The target is NAD(P)H-quinone oxidoreductase subunit O from Synechocystis sp.

Target sequence: MAAKMKKGSLVRVIRAQLENSLEAQASDRRLPDYLFHSKGEVLDLNEEYALVRFYVPTPNVWLRLDQIEALA

Starting antibody Fv, numbered sequentially along each chain: VH: QVQLQQSGPRLVRPSQTLSLTCAISGDSITSGYIAWSWIRQSPSRGLEWLGRTWYYSQWYNDYAVSVKSRITVNPDTSRNQFTLQLNSVTPEDTALYYCARQVSDRTKEGMDYWGQGTLVTVSS VL: QSALTQPASVSGSPGQSITISCTGTSSDVGKLLIVTWYQQHPDKAPKVLLYYVNKRASGVSSRFSGSKSGNTASLTISGLQAEDQADYHCSSQAPLFTRVFGGGTKLTVL

Here is the predicted structure of the unmutated complex.
């Protein structure tokens, strides 16, 4: 149901979807906590991925559309 | 004006550790939206991003899969500099090494300032 | 990680326009949302030209423009000049935090 997102959409991470993802599980890397506690803005997207800027002074992150959900 | 000044040895023996330092002027190593990266360049592989360090409440590191088991990038806030350590080098690690400031915000994504480059040769 | 493919070389005459392509693979890596272009003259570090596919960096001539269609980004240089002879690199992000570069394109101005 991620097809409704667009540039400028406000989103948050779905913790289970990101933590259980192949890309997160294939890495020894700890995910930054702010990904789960901050809202983000979609800067750009395609059919599968979104570039997200979280509302903290941190680098942008590339997330799958099924790892984020729109904020109402 | 941001400037990045590199230093470190240019010849390293196989199996040893390659260590380089990048000193930052005109910006703070803890600046928001900024990461501090190492990139290398060789004729056979072109530009290759190796990893970065960046700060938000704590330090974070991101490393390329190809070097993840051997690389460490360490910040030094007191000297406003960051280092590359690459362990267990082989001749395949011979390359021109750059440090770079990576901006990542609403309007910019990329390496906007680069060091002068250090050609590191790995040989007996 | 050669997730981004560029032609090895391109050439053009002064005053002409040329285009350099940068194509991502169909895998998770190289799915071209963010594309950054760099120019590199011999014996110099790369210099950023464009952010976000088509946003010129400060001081970059409007002769440089960018676009993206599907998994291919393009850098176009119009009104080609001798000083445009350089290597050109594209770069993008891959999940989650990885950066990738294309193989580079040598532009020759005849």
């Amino acid at each position: 149901m991620a097809a409704k997102m667009k540039k400028g959409s406000l989103v948050r991470v779905i913790r289970a979807q990101l933590e259980n993802s192949l890309e997160a599980q294939a890495s020894d890397r700890r995910l930054p906590d702010y990904l789960f506690h901050s809202k983000g803005e979609v800067l750009d997207l395609n059919e599968e991925y979104a570039l997200v800027r979280f509302y903290v002074p941190t680098p942008n992150v590339w997330l799958r559309l099924d790892q984020i959900e729109a904020l109402a | 004006q941001v400037q990045l000044q590199q230093s470190g040895p240019r010849l390293v023996r196989p199996s040893q550790t390659l260590s380089l330092t990048c000193a930052i002027s005109g910006d703070s190593i803890t600046s928001g939206y900024i990461a501090w990266s190492w990139i290398r360049q060789s004729p056979s592989r072109g530009l290759e991003w190796l990893g970065r360090t960046w700060y938000y409440s704590q330090w974070y590191n991101d490393y390329a899969v190809s070097v993840k088991s051997r690389i460490t990038v360490n910040p030094d806030t007191s000297r406003n500099q960051f280092t590359l350590q690459l362990n267990s080098v082989t001749p395949e690690d011979t390359a021109l090494y750059y440090c770079a400031r990576q901006v990542s915000d609403r309007t910019k994504e990329g390496m906007d300032y680069w060091g002068q480059g250090t050609l590191v040769t790995v040989s007996s | 990680q050669s997730a981004l493919t560029q032609p090895a070389s391109v050439s053009g005459s002064p005053g002409q326009s040329i285009t350099i392509s940068c194509t991502g693979t169909s895998s998770d890596v190289g799915k071209l949302l963010i594309v950054t272009w760099y120019q590199q003259h011999p014996d110099k570090a790369p210099k950023v030209l464009l952010y976000y596919v088509n946003k010129r960096a400060s001081g970059v001539s409007s002769r440089f423009s960018g676009s993206k269609s599907g998994n291919t980004a393009s850098l176009t240089i119009s009104g080609l000049q001798a000083e445009d002879q350089a290597d050109y690199h594209c770069s993008s992000q891959a999940p989650l935090f990885t950066r990738v570069f294309g193989g580079g394109t040598k532009l020759t101005v005849l």

All structures and binding effects here were computed rather than measured, and they may be mistaken.

## Round 1: Light positions 93 and 96

Once light Gln93Arg + Leu96Phe was introduced, the binder was predicted to hold the target about as before. Light Arg93 kept the contact with target Trp62, added Leu51 and hydrogen-bonded to the Asn60 backbone. Light Phe96 left target Leu18 and Glu23 for Leu31, Leu35, Val61 and Leu63, with a backbone bond to Trp62. These contacts brought no clear gain, so the starting design remained the baseline.

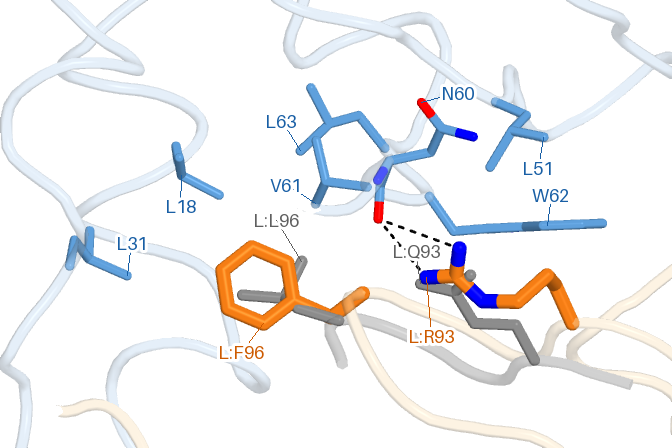
Light Gln93Arg + Leu96Phe, with old side chains in gray, new ones in orange and target residues, including Leu31, Asn60 and Trp62, in blue. Each close-up shows one of several predicted models, with close polar atoms joined by dashes; the discussion ignores those that don't recur across predictions.

## Round 2: Heavy 105 and light 97

Following heavy Asp105Gln + light Phe97Glu, predicted binding was reduced. Heavy 105 kept its backbone bond to target Asn60, while light 97 traded target Arg29 for Asn60 and stayed against Val61. Placing a charge beside that valine may have been costly, though neither mutation was tested alone. The pair was dropped.

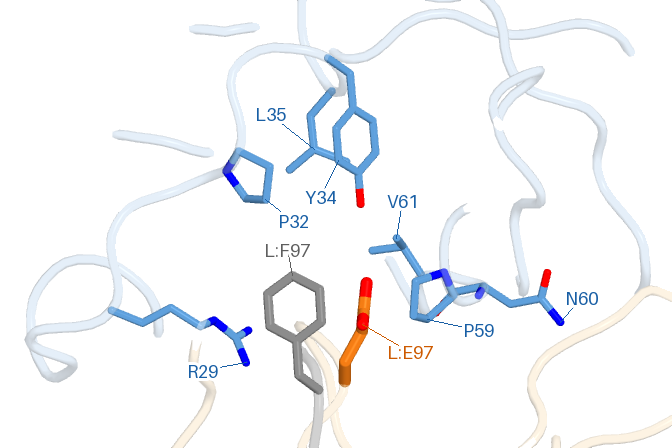
Light Phe97Glu near target Arg29, Asn60 and Val61.

## Round 3: Leucine at heavy 104

Due to heavy Ser104Leu, the modelled interaction was undermined. This CDR-H3 serine had rested against target Pro59 and hydrogen-bonded to the backbone and side chain of Asn60. Leucine, which has no hydroxyl, kept only the proline contact. Heavy Tyr33 and Asp105 also lost their backbone bonds to the target, suggesting that the added bulk disturbed nearby loops. Serine stayed.

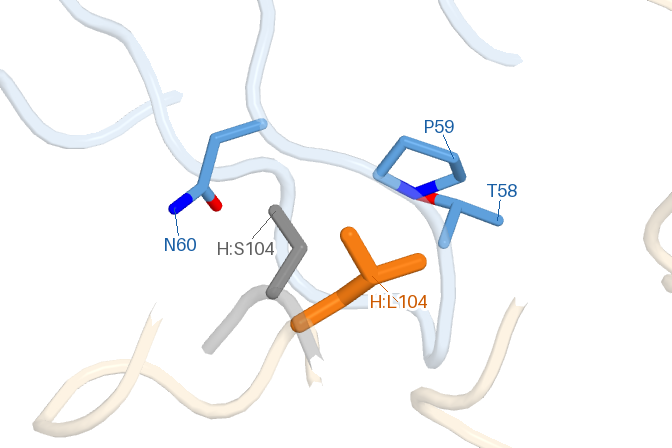
Heavy Ser104Leu beside target Thr58, Pro59 and Asn60.

## Round 4: Leucine at light 28

A CDR-L1 mutation, light Asp28Leu, left predicted binding essentially as it was. Aspartate had only grazed target Tyr49, whereas leucine settled against the ring. Elsewhere, heavy Tyr33 gained a hydrogen bond to target Arg53, while heavy Ser104 and Glu109 lost theirs to the target's Asn60 side chain. The changes may have cancelled out, and the baseline stood.

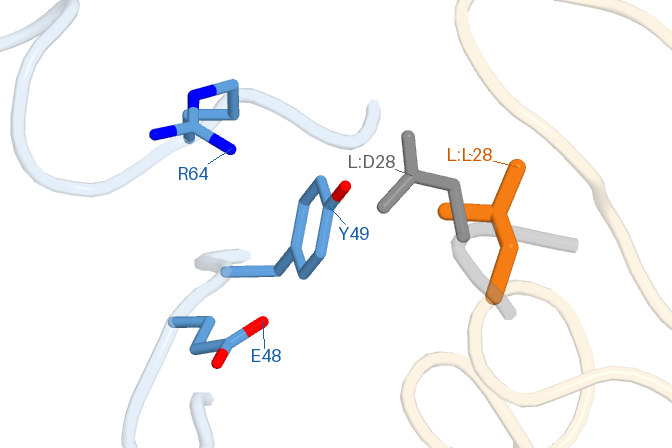
Light Asp28Leu with target Glu48, Tyr49 and Arg64.

## Round 5: Heavy 104 and light 96

Once heavy Ser104Phe + light Leu96His was in place, the binder was predicted to bind more loosely. Heavy Phe104 lay along target Pro57, Thr58 and Pro59 but gave up the bonds to Asn60, and the binding pose shifted. Light His96 hydrogen-bonded to target Glu23 and lost Leu18. The resemblance to round 3 made heavy 104 the likelier cause. Neither mutation was kept.

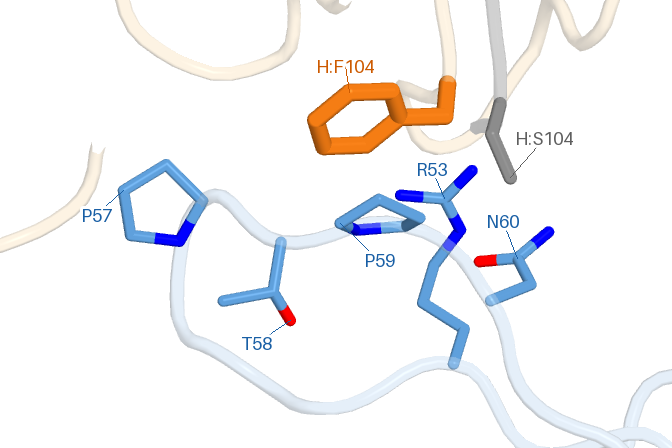
Heavy Ser104Phe among target Arg53, Pro57, Pro59 and Asn60.

## Round 6: Tyrosine at light 95

Following light Pro95Tyr, computed binding was practically unaltered. Proline had touched target Tyr49, and the larger tyrosine also reached Glu23, Trp62, Leu63 and Gln67, hydrogen-bonding to the last. Meanwhile light Lys31 and Leu33 lost contact with target Tyr49, possibly offsetting that wider reach. Proline was retained.

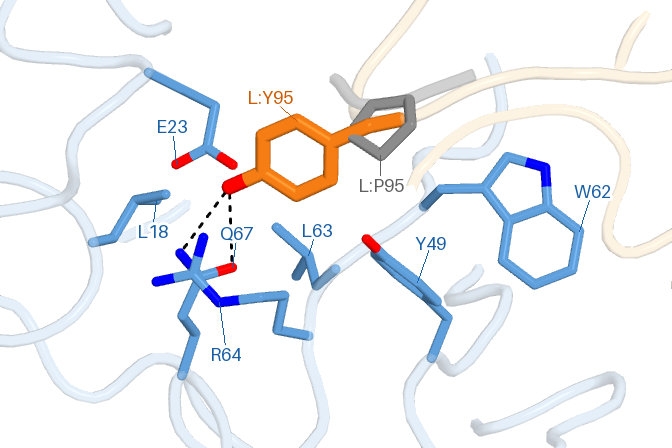
Light Pro95Tyr with target Glu23, Tyr49, Trp62 and Gln67.

## Round 7: Heavy 33 and light 93

With heavy Tyr33Thr + light Gln93Leu, the predicted interaction was largely undisturbed. Heavy Thr33 preserved the backbone-to-backbone bond with target Pro57 and also touched Thr58. That bond needs no aromatic ring, which may explain the tolerance. Light Leu93 stayed against target Trp62 and added Leu51. The baseline did not change.

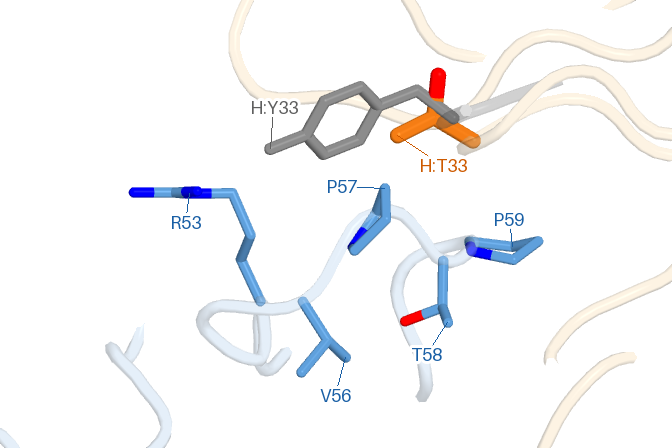
Heavy Tyr33Thr beside target Val56, Pro57 and Thr58.

## Round 8: Heavy 56 and light 52

A pair of tyrosine replacements, heavy Tyr56Met + light Tyr52Phe, weakened predicted binding. Heavy Met56 still covered target Val56, Pro57 and Thr58 but no longer met Tyr34. Light Phe52, lacking the hydroxyl, lost its hydrogen bond to target Asn60 and only brushed Leu51. Either loss could have been responsible, and both tyrosines stayed.

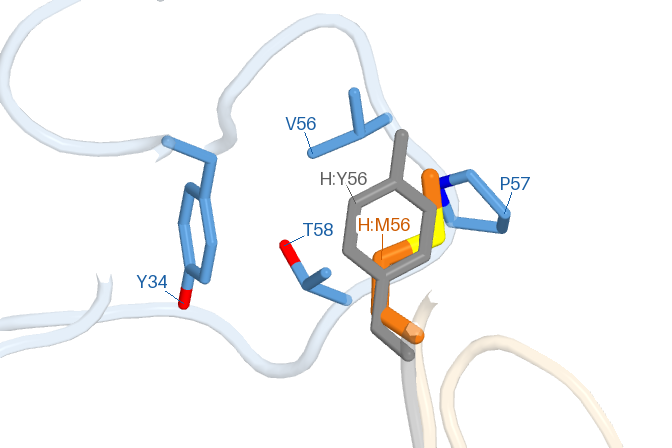
Heavy Tyr56Met with target Tyr34, Val56, Pro57 and Thr58.

## Round 9: Heavy positions 54 and 106

Once heavy Trp54Tyr + Arg106Lys was introduced, the binder was predicted to bind more tightly. In CDR-H2, Tyr54 stayed against target Thr58 and Pro59, let go of Pro32 and formed a hydrogen bond to Tyr34. Heavy Lys106 lost the arginine's salt bridge to target Glu41, but also its close approach to the like-charged Arg53. The new bond or reduced repulsion could have helped, and the pair became the new baseline.

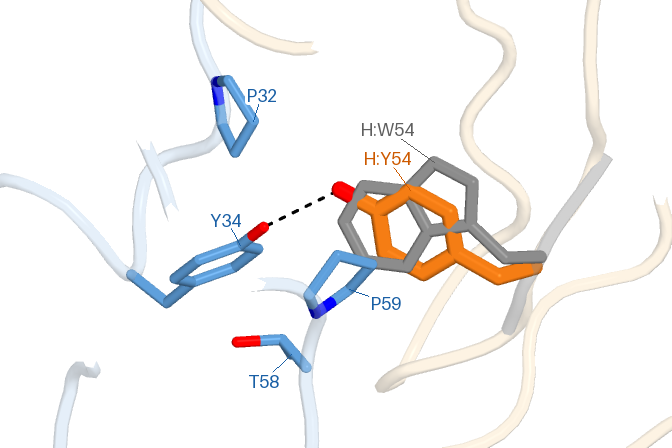
Heavy Trp54Tyr among target Pro32, Tyr34, Thr58 and Pro59.

## Round 10: Valine at light 95

Following light Pro95Val, expected binding was about the same. In the new baseline, this proline leaned on target Trp62, whereas valine touched Glu23 instead. Light Asp28 also lost its hold on target Tyr49. Together with round 6, this suggested a permissive position, and the mutation was set aside.

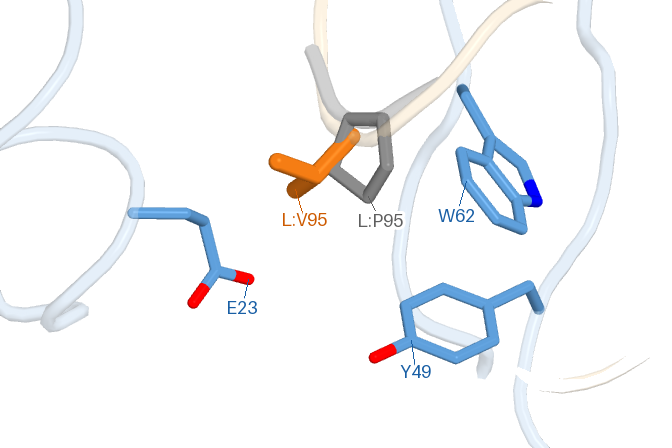
Light Pro95Val near target Glu23, Tyr49 and Trp62.

## Round 11: Heavy positions 57 and 108

With heavy Ser57Tyr + Lys108Arg, the modelled interaction was essentially undisturbed. Neither position made lasting contact with the target before or after, which probably explains the result. Light Tyr52 picked up a hydrogen bond to target Asn60, but the baseline stayed as it was.

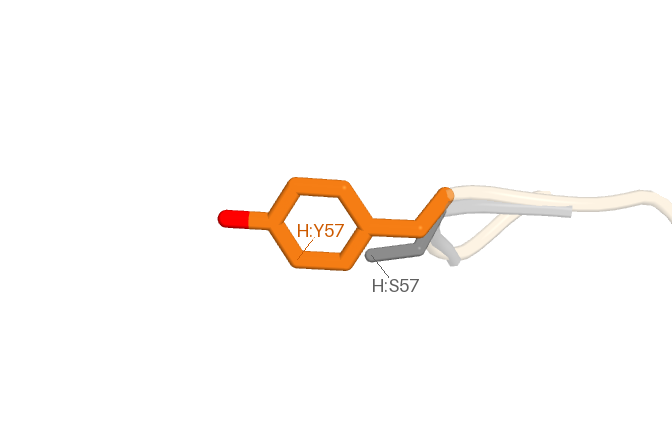
Heavy Ser57Tyr, with no target residue near enough to show.

## Round 12: Phenylalanine at heavy 54

A CDR-H2 mutation, heavy Tyr54Phe, left predicted binding much as it was. Phenylalanine replaced the hydrogen bond to target Tyr34 with a nonpolar contact and still sat against Thr58 and Pro59. The hydroxyl therefore seemed dispensable, which cautions against crediting that bond for round 9. Tyrosine was carried forward.

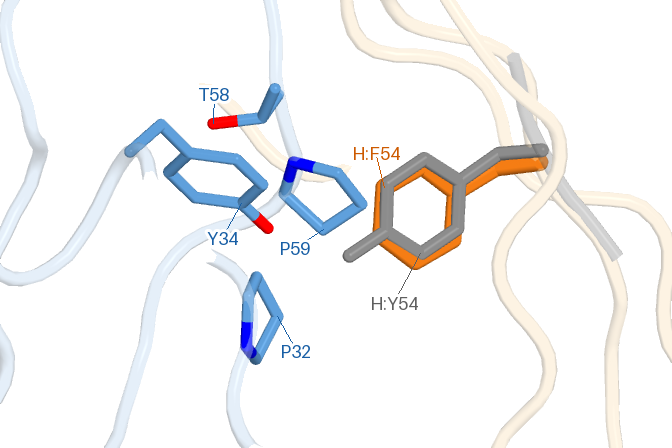
Heavy Tyr54Phe beside target Tyr34, Thr58 and Pro59.

## Round 13: Glycine at light 34

Once light Ile34Gly was in place, the binder was predicted to grip the target more tightly. Isoleucine had pressed against target Asp44 and Leu51, while glycine only skimmed Trp62. However, light Tyr52 moved from target Leu43 onto Leu51, heavy Ser104 regained target Pro59, and heavy Asp105 recovered its backbone bond to target Asn60. Removing a branched side chain may have let the surrounding loops settle. The mutation joined the baseline.

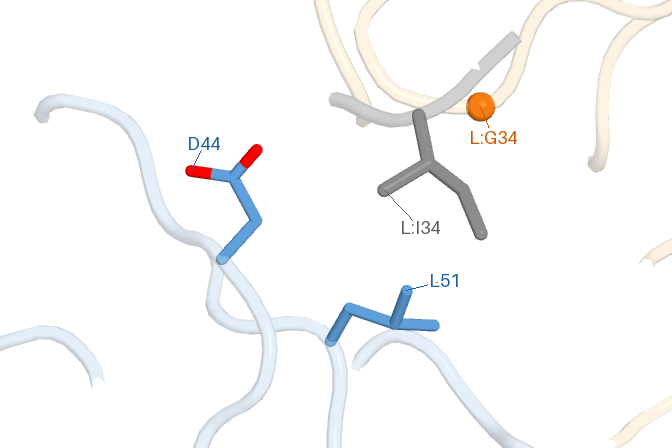
Light Ile34Gly next to target Asp44 and Leu51.

## Round 14: Light positions 33 and 97

Following light Leu33His + Phe97Tyr, predicted binding was effectively unaltered. Light His33 exchanged nonpolar contact with target Asp44 and Leu45 for hydrogen bonds to Asp44 and Asn46, while keeping Trp62. Light Tyr97 held target Val61 but lost Pro32. Polar groups must shed water to pair up, so the new bonds may have offered little net benefit. Neither mutation was adopted.

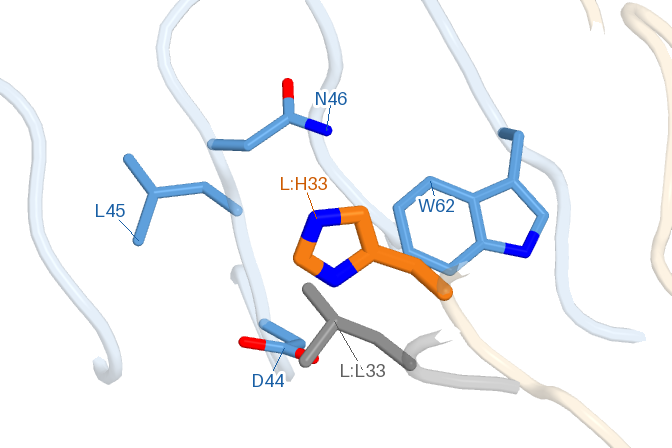
Light Leu33His with target Asp44, Leu45, Asn46 and Trp62.

## Round 15: Heavy 56 and light 29

Due to heavy Tyr56Val + light Val29Gly, the computed interaction was undermined. Like methionine before it, heavy Val56 kept target Val56, Pro57 and Thr58 but missed Tyr34. Light Gly29 gave up target Tyr49, Trp62 and a backbone bond to Asn46. The repeated loss of target Tyr34 hinted that the ring at heavy 56 mattered, although it was again changed as part of a pair. The baseline held.

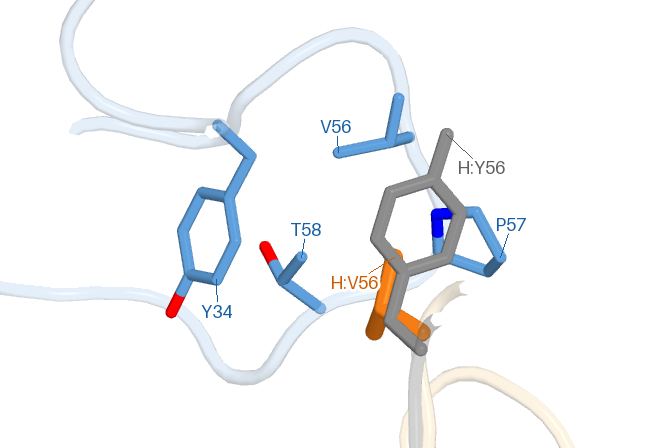
Heavy Tyr56Val facing target Tyr34, Val56, Pro57 and Thr58.

## Round 16: Light positions 29 and 93

A combination spanning CDR-L1 and CDR-L3, light Val29Gly + Gln93Arg, strengthened predicted binding. Light Gly29 again lost its target contacts, but neighboring light Asp28 gained a salt bridge to target Arg64. Light Arg93 left target Trp62 to lie against Leu51 and hydrogen-bond to the Asn60 backbone, a good use of its long stem and polar tip.

Each mutation had appeared with another partner without a gain, so neither could take sole credit. Both entered the baseline, and the result cast further suspicion on heavy Tyr56Val in round 15.

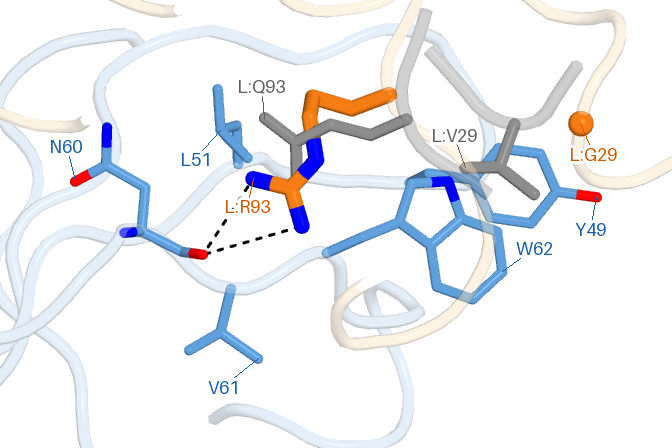
Light Val29Gly + Gln93Arg with target Tyr49, Leu51, Asn60 and Trp62.

## Round 17: Lysine at heavy 104

Once heavy Ser104Lys was introduced, the binder was predicted to bind far more loosely. Lysine reached the backbones of target Phe54, Val56 and Thr58, but it forfeited serine's hydrogen bonds to Asn60 and brought a positive charge close to Arg53. Heavy Asp105 also lost its bond to target Asn60. Repulsion probably compounded the problem of bulk, and serine stayed.

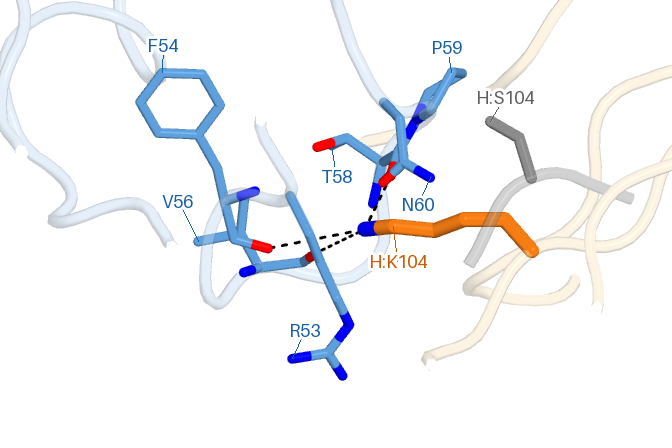
Heavy Ser104Lys among target Arg53, Phe54, Val56, Thr58 and Asn60.

## What the predictions favor

The best design carried heavy Trp54Tyr + Arg106Lys and light Val29Gly + Ile34Gly + Gln93Arg. It was predicted to bind far better than the start, with a confidently modelled interface.

Final sequence: VH: QVQLQQSGPRLVRPSQTLSLTCAISGDSITSGYIAWSWIRQSPSRGLEWLGRTYYYSQWYNDYAVSVKSRITVNPDTSRNQFTLQLNSVTPEDTALYYCARQVSDKTKEGMDYWGQGTLVTVSS VL: QSALTQPASVSGSPGQSITISCTGTSSDGGKLLGVTWYQQHPDKAPKVLLYYVNKRASGVSSRFSGSKSGNTASLTISGLQAEDQADYHCSSRAPLFTRVFGGGTKLTVL

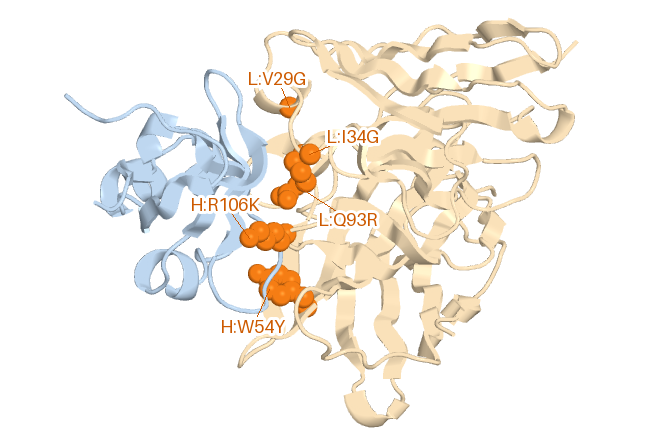
The final complex, with the target in pale blue, the binder in pale orange and side chains that differ from the start as orange spheres.

The predictions favor a binder built around the target's Val56 to Asn60 loop. Aromatic rings at heavy 54 and 56 cover this loop and reach target Tyr34, with tyrosine or phenylalanine serving at heavy 54. Target Asn60 calls for hydrogen-bonding partners, above all a small serine at heavy 104, supported in the final model by heavy Asp105 and Glu109 and light Tyr52 and Arg93.

Around that core, the predictions favor glycine at light 34, glycine at light 29 paired with light Arg93, and probably an aromatic ring at light 97 against target Val61. Heavy 33 and light 33 and 95 appear more forgiving. The changes to avoid are bulk at heavy 104, especially with a positive charge near target Arg53, and, on the weaker evidence of paired mutations, losing the ring at heavy 56 or placing an acid at light 97.